Mutating a nanobody against phage tail assembly chaperone G

The surface this nanobody covers on phage tail assembly chaperone G, from Liquorilactobacillus, is mostly helical, mixing nonpolar side chains with glutamine and asparagine beside a glycine-rich loop. All structures and binding changes here are computed, not measured in the lab.

Target sequence: MAYEIELDVGGEKKKFVRNEPPMLREMTKALIVQQQQLKMYSKNDGPNEDDFNKNEKNLANFAVSFWKNQFKADQFITGCDKNNMDILNSAIADSLGGGNEDSPKKSQPKTSTKQ

Starting nanobody: EVQLQASGGGFVQPGGSLRLSCAASGYDISRGLVGWFRQAPGKEREFVSAIGGGRSGPTYYADSVKGRFTISRDNSKNTVYLQMNSLRAEDTATYYCAPILFFYFSPDFDALDYWGQGTQVTVSS

Predicted complex (target, then binder):
Amino acid sequence: MAYEIELDVGGEKKKFVRNEPPMLREMTKALIVQQQQLKMYSKNDGPNEDDFNKNEKNLANFAVSFWKNQFKADQFITGCDKNNMDILNSAIADSLGGGNEDSPKKSQPKTSTKQ
Amino acid sequence: EVQLQASGGGFVQPGGSLRLSCAASGYDISRGLVGWFRQAPGKEREFVSAIGGGRSGPTYYADSVKGRFTISRDNSKNTVYLQMNSLRAEDTATYYCAPILFFYFSPDFDALDYWGQGTQVTVSS
């Protein structure tokens, strides 16, 4: 699956492409995004400003790695808009192993904090 | 259009069990986070449990439900479940399920259109 992201860089829209499947580095960074989001939403008072700043940093670190350093974190933060929502969610989901979920799977996570 | 529909609520005595379902359309529950939240009258919505995206799909629980509730999913039905055992009066609430989108977080989280209809759980004798 080709992953295309479009960023506004200096007033010009630029496309960046990843053609390979995610690797361990991308999986690790996707897990960090997922873990922080679960933590911030589990708060009784909801996410605070620091939580949103951490989420932004984690998303930028993931995207820079996933698109193989074709852009820097600041370029992602300043140039990424809502039109990239689907591709970013897909990139993270595929990095977590969702890309091979087109058939029924019986496996359950065995290493998580199951009760 | 993304829609997550919670169902399976009801009346139950303390110590009883219920299984809630969250059927999704327009959203692939195997690829993203899905969370269960609940809200009692006069209280703020609170986190109950979540299941992570991807094949490994880690599970998370609020301390108040850990050991009593189990979240799971059936990818073939695009449905997330919450098995609630050893129910207590304090579990009485409207239960909601919602996607947690990795990219789109903003200060206006409560304005997101993903909260579908809730299902009422009432625990009393």

Numbering runs sequentially along each chain, not by an antibody scheme. Mutated positions belong to the binder, and the residues they touch belong to the target. Each step modifies the running best, initially the starting nanobody, and is compared with it.

The first step is R31Y+F102L. Arg31 in CDR1 lies against Ala93 and forms a salt bridge with Asp94. Phe102 in CDR3 nestles among Val33, Gln34, Ile92 and Leu96, its backbone hydrogen bonding to Gln37 and Asn89. With both mutations in place, the binder plausibly binds worse in the model, and they are dropped. No reliable pose emerges. Losing the charge pair, the ring or both could be responsible.

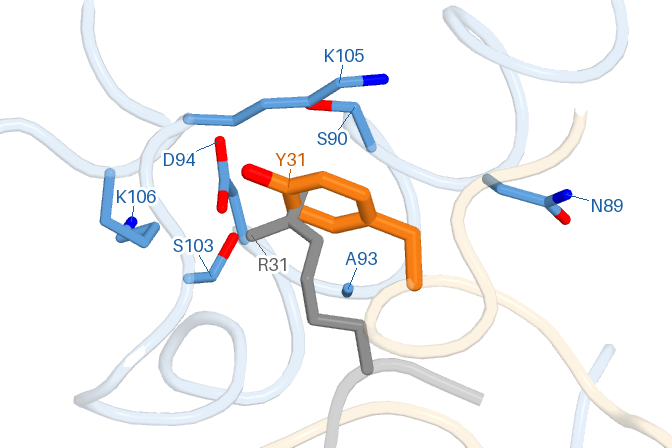
R31Y near target Ala93 and Asp94, with the old side chain gray, the new one orange and target residues blue. In every panel, a dashed line is a polar contact in that particular model; a bond that most other predictions lack is treated as absent in the text.

Next, P107Y replaces a CDR3 proline that grazes Phe52. Predicted binding is reduced, and the proline stays. The tyrosine finds no consistent partner, the binder shifts, and its Phe102 leaves Val33. Proline's rigidity may help shape the loop in this design.

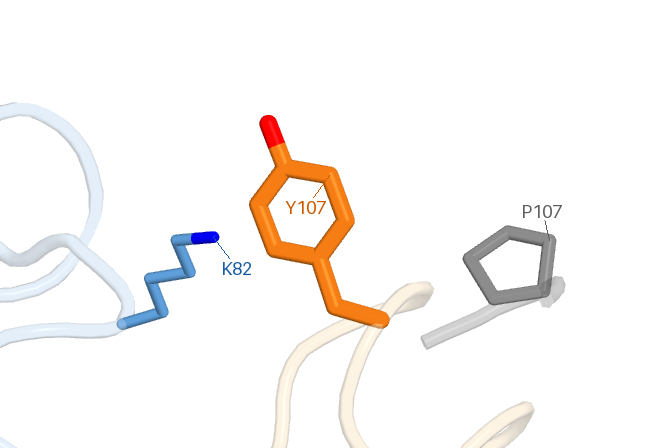
P107Y near target Lys82, with the old binder laid onto the new pose.

S30K+P107L changes that proline along with Ser30 in CDR1, which brushes Gly98. The pair is predicted to impair binding and is set aside. Neither new side chain holds a contact, and again the pose moves and binder Phe102 loses Val33. The resemblance to the previous step suggests the proline's removal contributes.

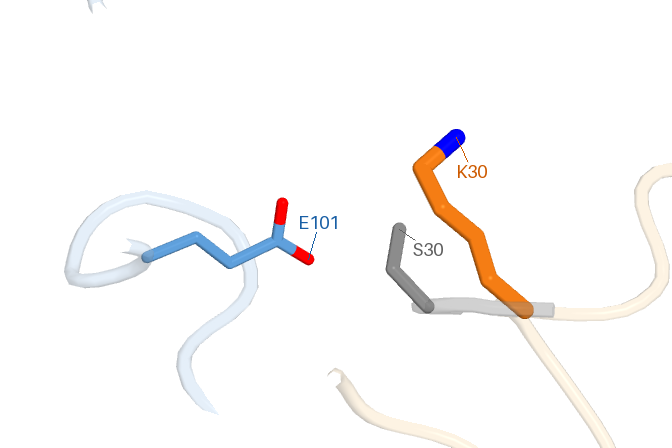
S30K beside target Glu101.

G52N+G57F gives side chains to CDR2 glycines: Gly52 skims Gln34, while Gly57 has no regular partner. This variant is expected to bind worse and is not kept. Asn52 hydrogen bonds to Gln34 and Phe57 meets Leu96, but the binder moves, and its Gly53 and Phe102 lose their hold on Gln34. The new contacts seem to cost more useful ones.

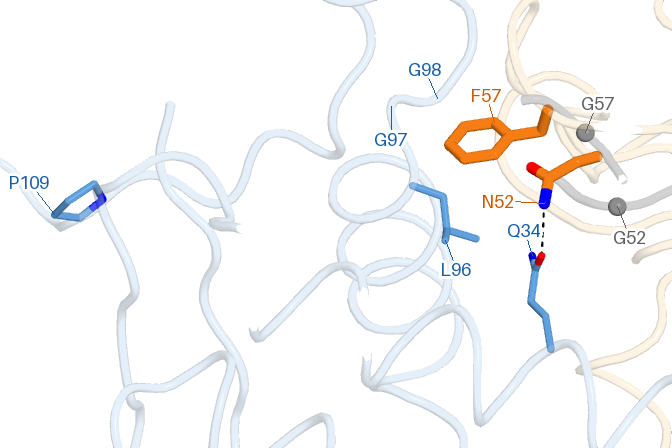
G52N+G57F with target Gln34, Leu96, Gly97 and Gly98.

Also in CDR2, G54R+S56I alters Gly54, lightly touching Leu96, Gly97 and Gly98, and Ser56, which has no lasting contact. With these in place, modelled binding is far worse, so both are discarded. The model cannot place the binder with confidence. The loop may need glycine's small size or flexibility at 54, though the mutations are not tested separately.

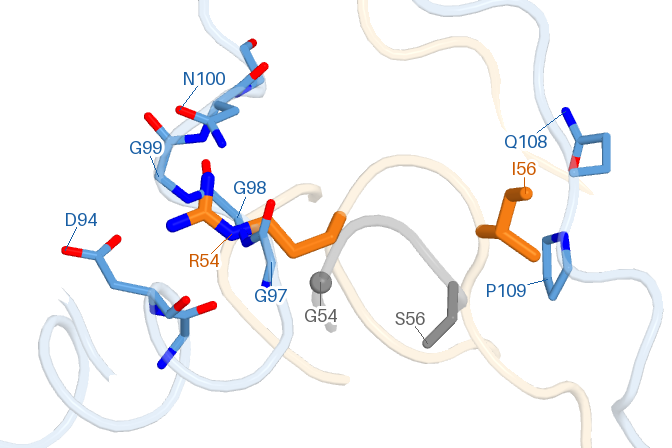
G54R+S56I laid onto the earlier pose, near target Asp94 and Gly97 to Glu101.

F102I changes only the ring seated among Val33, Gln34, Ile92 and Leu96. Computed binding is reduced, and phenylalanine remains. As with leucine earlier, there is no dependable pose. Isoleucine is also nonpolar, so the site probably needs the reach and flat shape of a ring.

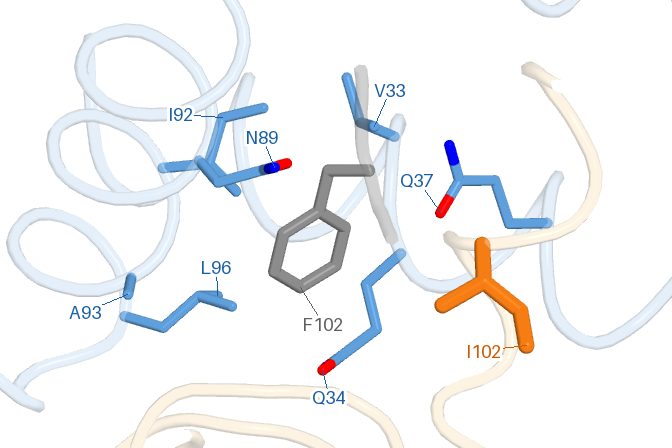
F102I laid onto the earlier pose, among target Val33, Gln34, Ile92 and Leu96.

R55V+F102Y+P107Y revisits that ring and the proline near Phe52, and replaces CDR2's Arg55, which rests on Gly97. Together they are predicted to improve binding, and this becomes the running best. In a shifted pose, Tyr102 keeps the backbone hydrogen bonds and most of the packing while adding a hydrogen bond to Gln34. Tyr107 lies against Phe52 and hydrogen bonds to Asn55, and Val55 skims Leu96 and Gly97. Tyrosine plausibly suits sites offering both nonpolar surface and an amide. No single mutation can take credit, but P107Y fared worse alone, so its effect apparently depends on context.

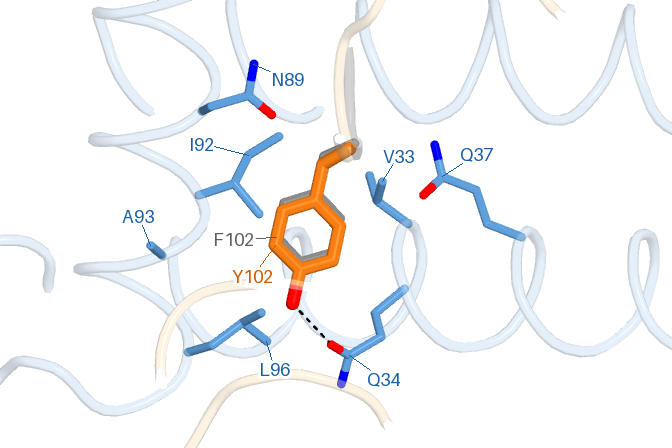
F102Y among target Val33, Gln34, Gln37, Asn89, Ile92 and Leu96.

L101F enlarges a CDR3 leucine that now only brushes Gln37, Met85 and Asn89. The variant is expected to bind better and is carried forward. Phe101 merely grazes Gln37 and Asn89, and binder Tyr107 loses its hydrogen bond to Asn55, so the contacts do not explain the gain.

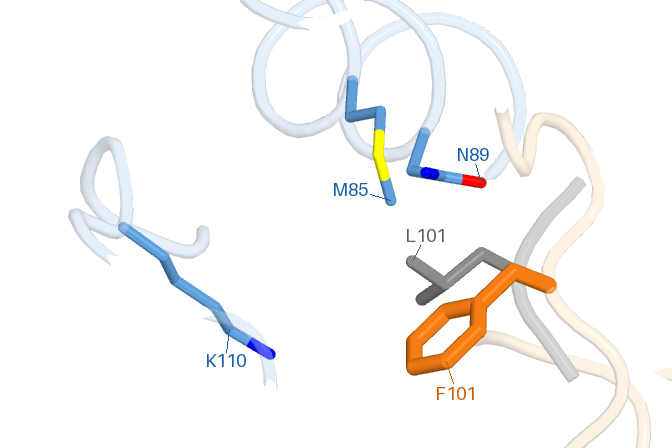
L101F near target Met85, Asn89 and Lys110.

G53H replaces the CDR2 glycine whose backbone hydrogen bonds to Gln34. With histidine in place, the binder plausibly binds worse in the model, and glycine is retained. His53 preserves the bond and adds packing on Ala93 and Leu96, while binder Phe103 trades Met85 for Phe76 and Ile92. The added bulk may disturb how CDR3 sits.

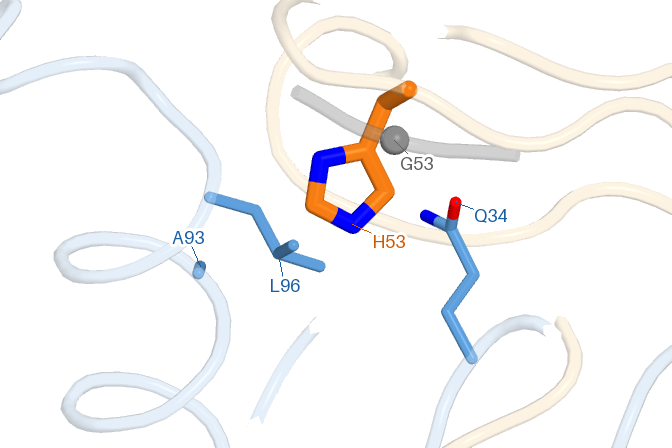
G53H with target Gln34, Ala93 and Leu96.

G54F+Y102W enlarges both Gly54, at the edge of Leu96, and Tyr102, seated against Gln34, Ile92 and Leu96. Predicted binding falls sharply, and the pair is dropped. Phe54 reaches Leu96, but the pose changes: Trp102 ends up on Met85 without the tyrosine's hydrogen bonds, and binder Gly53 lets go of Gln34. Tryptophan may be too large, although filling position 54 could also be responsible.

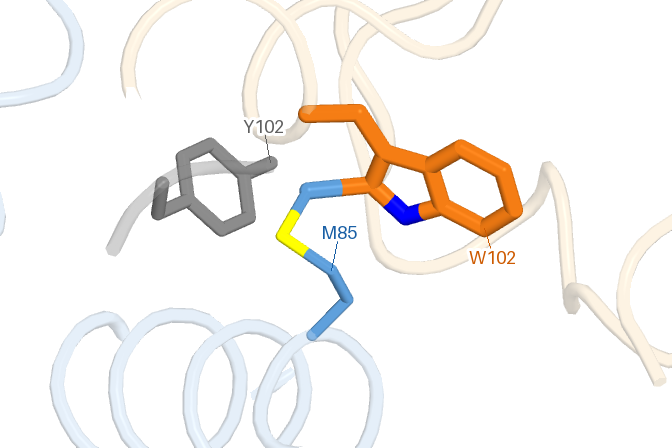
Y102W by target Met85, with the old binder laid onto the new pose.

I29T+A50M changes Ile29 in CDR1, which has no stable target contact, and Ala50 in CDR2, which just reaches Leu38. The pair is predicted to improve binding and joins the running best. Thr29 stays uninvolved, whereas Met50 packs against Leu38 and Tyr41, and the binder's framework Phe47 gives up Tyr41. A flexible nonpolar chain filling spare room is a reasonable explanation, though an indirect effect of Thr29 remains possible.

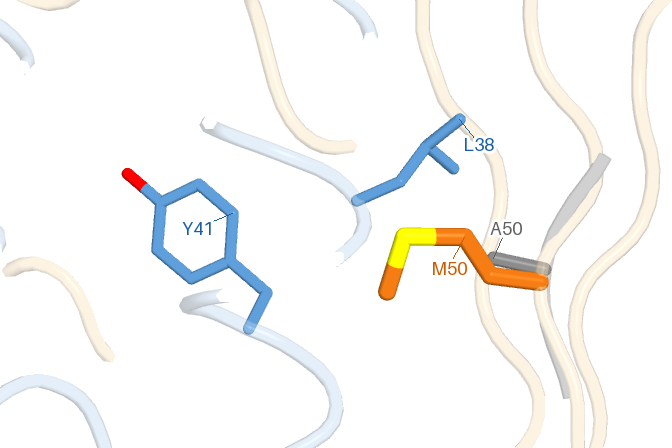
A50M with target Leu38 and Tyr41.

In S56L+I100Y, the outgoing residues are the unpartnered Ser56 and CDR3's Ile100, which leans on Tyr41. This variant is expected to bind better and becomes the running best. Leu56 brushes Leu31, Tyr100 keeps the contact with Tyr41, and binder Leu33 now meets that ring too. Fuller packing around Tyr41 may be the benefit, but neither mutation is isolated.

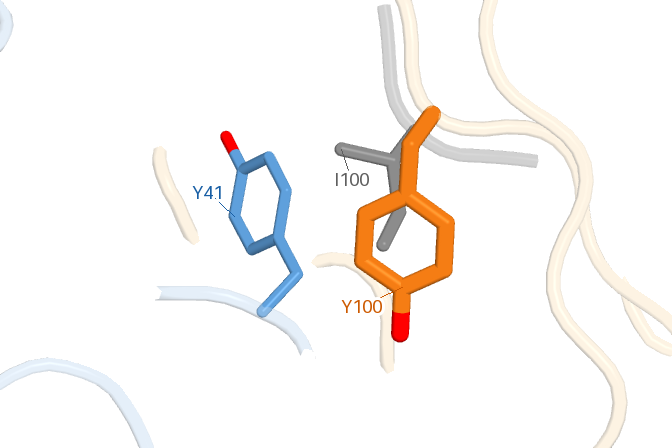
I100Y beside target Tyr41.

Y102H swaps the tyrosine that touches Gln34, Ile92, Ala93 and Leu96 for a smaller ring. With histidine in place, modelled binding is far worse, so tyrosine stays. His102 holds no contact, the binder moves, and its Phe103 leaves Met85 and Leu88. Histidine is probably too small and polar for this site, whose occupant seems to position the neighboring loop.

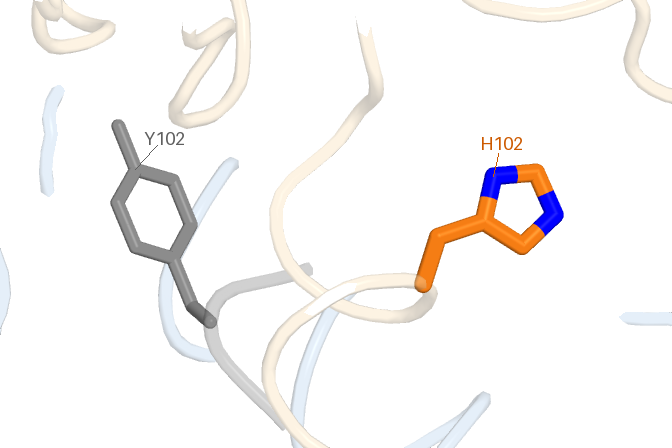
Y102H, with the old binder laid onto the new pose and no target residue close enough to draw.

I51F+F105N alters Ile51 in CDR2, in light contact with Leu38, and Phe105 in CDR3, which lies on Asp81 and Lys82. Computed binding is greatly reduced, and neither is kept. In the altered pose, Phe51 has no steady partner, Asn105 only grazes Tyr41, Phe52 and Asn55, and binder Leu33 loses Gln34 and Tyr41. Removing a broad packing surface may hurt, as may crowding the base of CDR2.

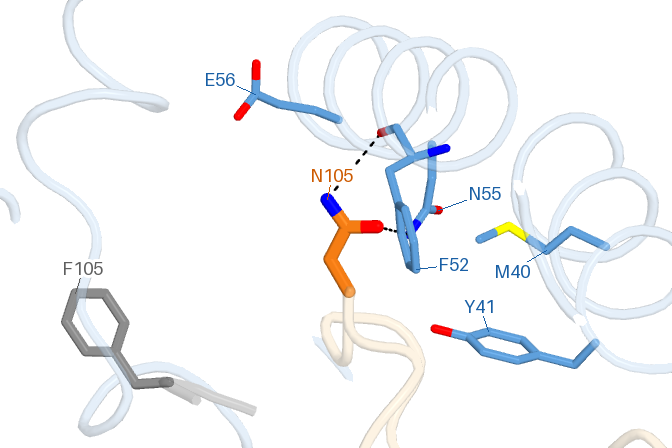
F105N near target Tyr41, Phe52 and Asn55, with the old binder laid onto the new pose.

M50W+L56F puts aromatic rings in place of Met50, against Leu38 and Tyr41, and Leu56, near Leu31. The pair is predicted to impair binding severely and is discarded. Trp50 keeps both partners, adds Ser42 and hydrogen bonds to the Tyr41 backbone, while Phe56 settles on Leu31. Binder Leu33 loses Tyr41, hinting at crowding, but the contacts hardly account for so large a drop.

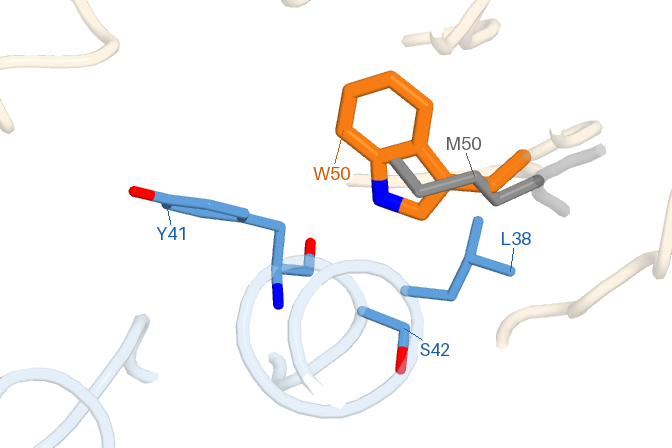
M50W with target Leu38, Tyr41 and Ser42.

Y100S+Y102R replaces the tyrosine on Tyr41 and the one among Gln34, Ile92, Ala93 and Leu96. This variant is expected to bind far worse and is set aside. The binder shifts, leaving both new residues only skimming Tyr41. Serine offers little packing surface, and arginine's charge probably suits the largely nonpolar site poorly.

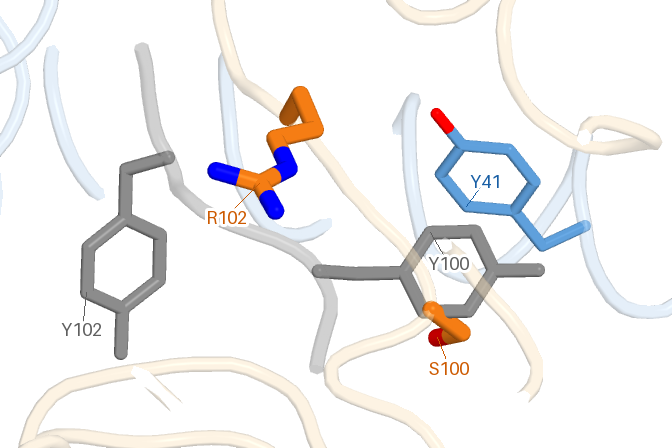
Y100S+Y102R near target Tyr41, with the old binder laid onto the new pose.

V55L+Y102H changes Tyr102 in that same site together with Val55, which now rests on Gly97 and shares a backbone hydrogen bond with Leu96. With both in place, predicted binding is far worse, and the running best stands. Leu55 keeps the backbone bond, but His102 again has no partner and binder Phe103 loses Met85 and Leu88 as the pose moves. Y102H did much the same alone, making it the likely cause.

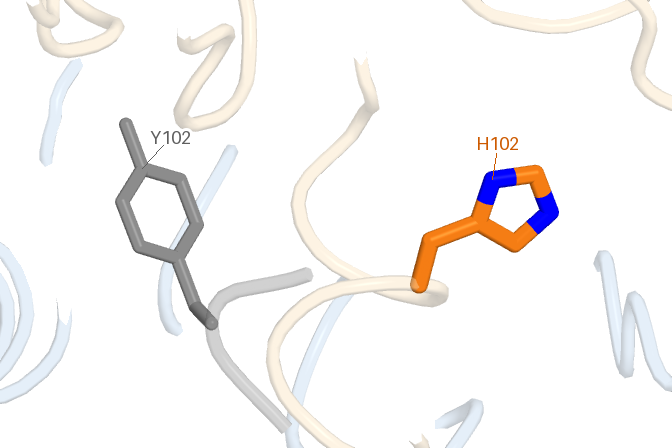
Y102H, with the old binder laid onto this variant's pose and no target residue within drawing range.

The best design overall carries I29T+A50M+R55V+S56L+I100Y+L101F+F102Y+P107Y. It is predicted to bind far better than the start, with a confidently modelled interface.

Final nanobody: EVQLQASGGGFVQPGGSLRLSCAASGYDTSRGLVGWFRQAPGKEREFVSMIGGGVLGPTYYADSVKGRFTISRDNSKNTVYLQMNSLRAEDTATYYCAPYFYFYFSYDFDALDYWGQGTQVTVSS

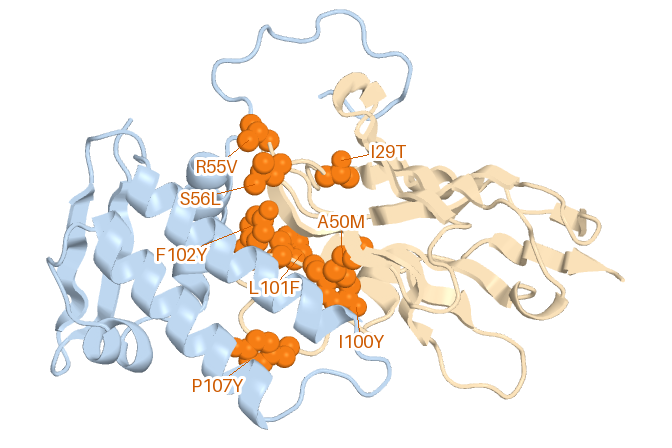
The final complex, target pale blue and binder pale orange, with side chains that differ from the start as orange spheres.

The predictions favor an aromatic CDR3 on this target. The clearest preference is at binder position 102, for a six-membered ring against target Gln34, Ile92, Ala93 and Leu96, with backbone hydrogen bonds to Gln37 and Asn89; tyrosine also hydrogen bonds to Gln34. Beside it, binder Phe103 covers Leu59, Cys80, Met85 and Leu88, Tyr104 meets Met85, and Phe105 covers Asp81 and Lys82. Binder Tyr107 engages Phe52 and Asn55 in the final model, but is favored only in combination, and Phe101 helps without an evident contact to explain it.

Around target Leu38 and Tyr41, the favored design supplies nonpolar and aromatic packing from Leu33, Met50, Tyr100 and Phe109. It also keeps the Arg31 salt bridge to target Asp94, and backbone hydrogen bonds from Gly53 and Val55 to target Gln34 and Leu96. The predictions argue against aliphatic, charged, smaller or larger replacements at 102 and, less certainly, against filling the CDR2 glycines or pairing bulky rings at 50 and 56. Extra contacts alone do not ensure better predicted binding.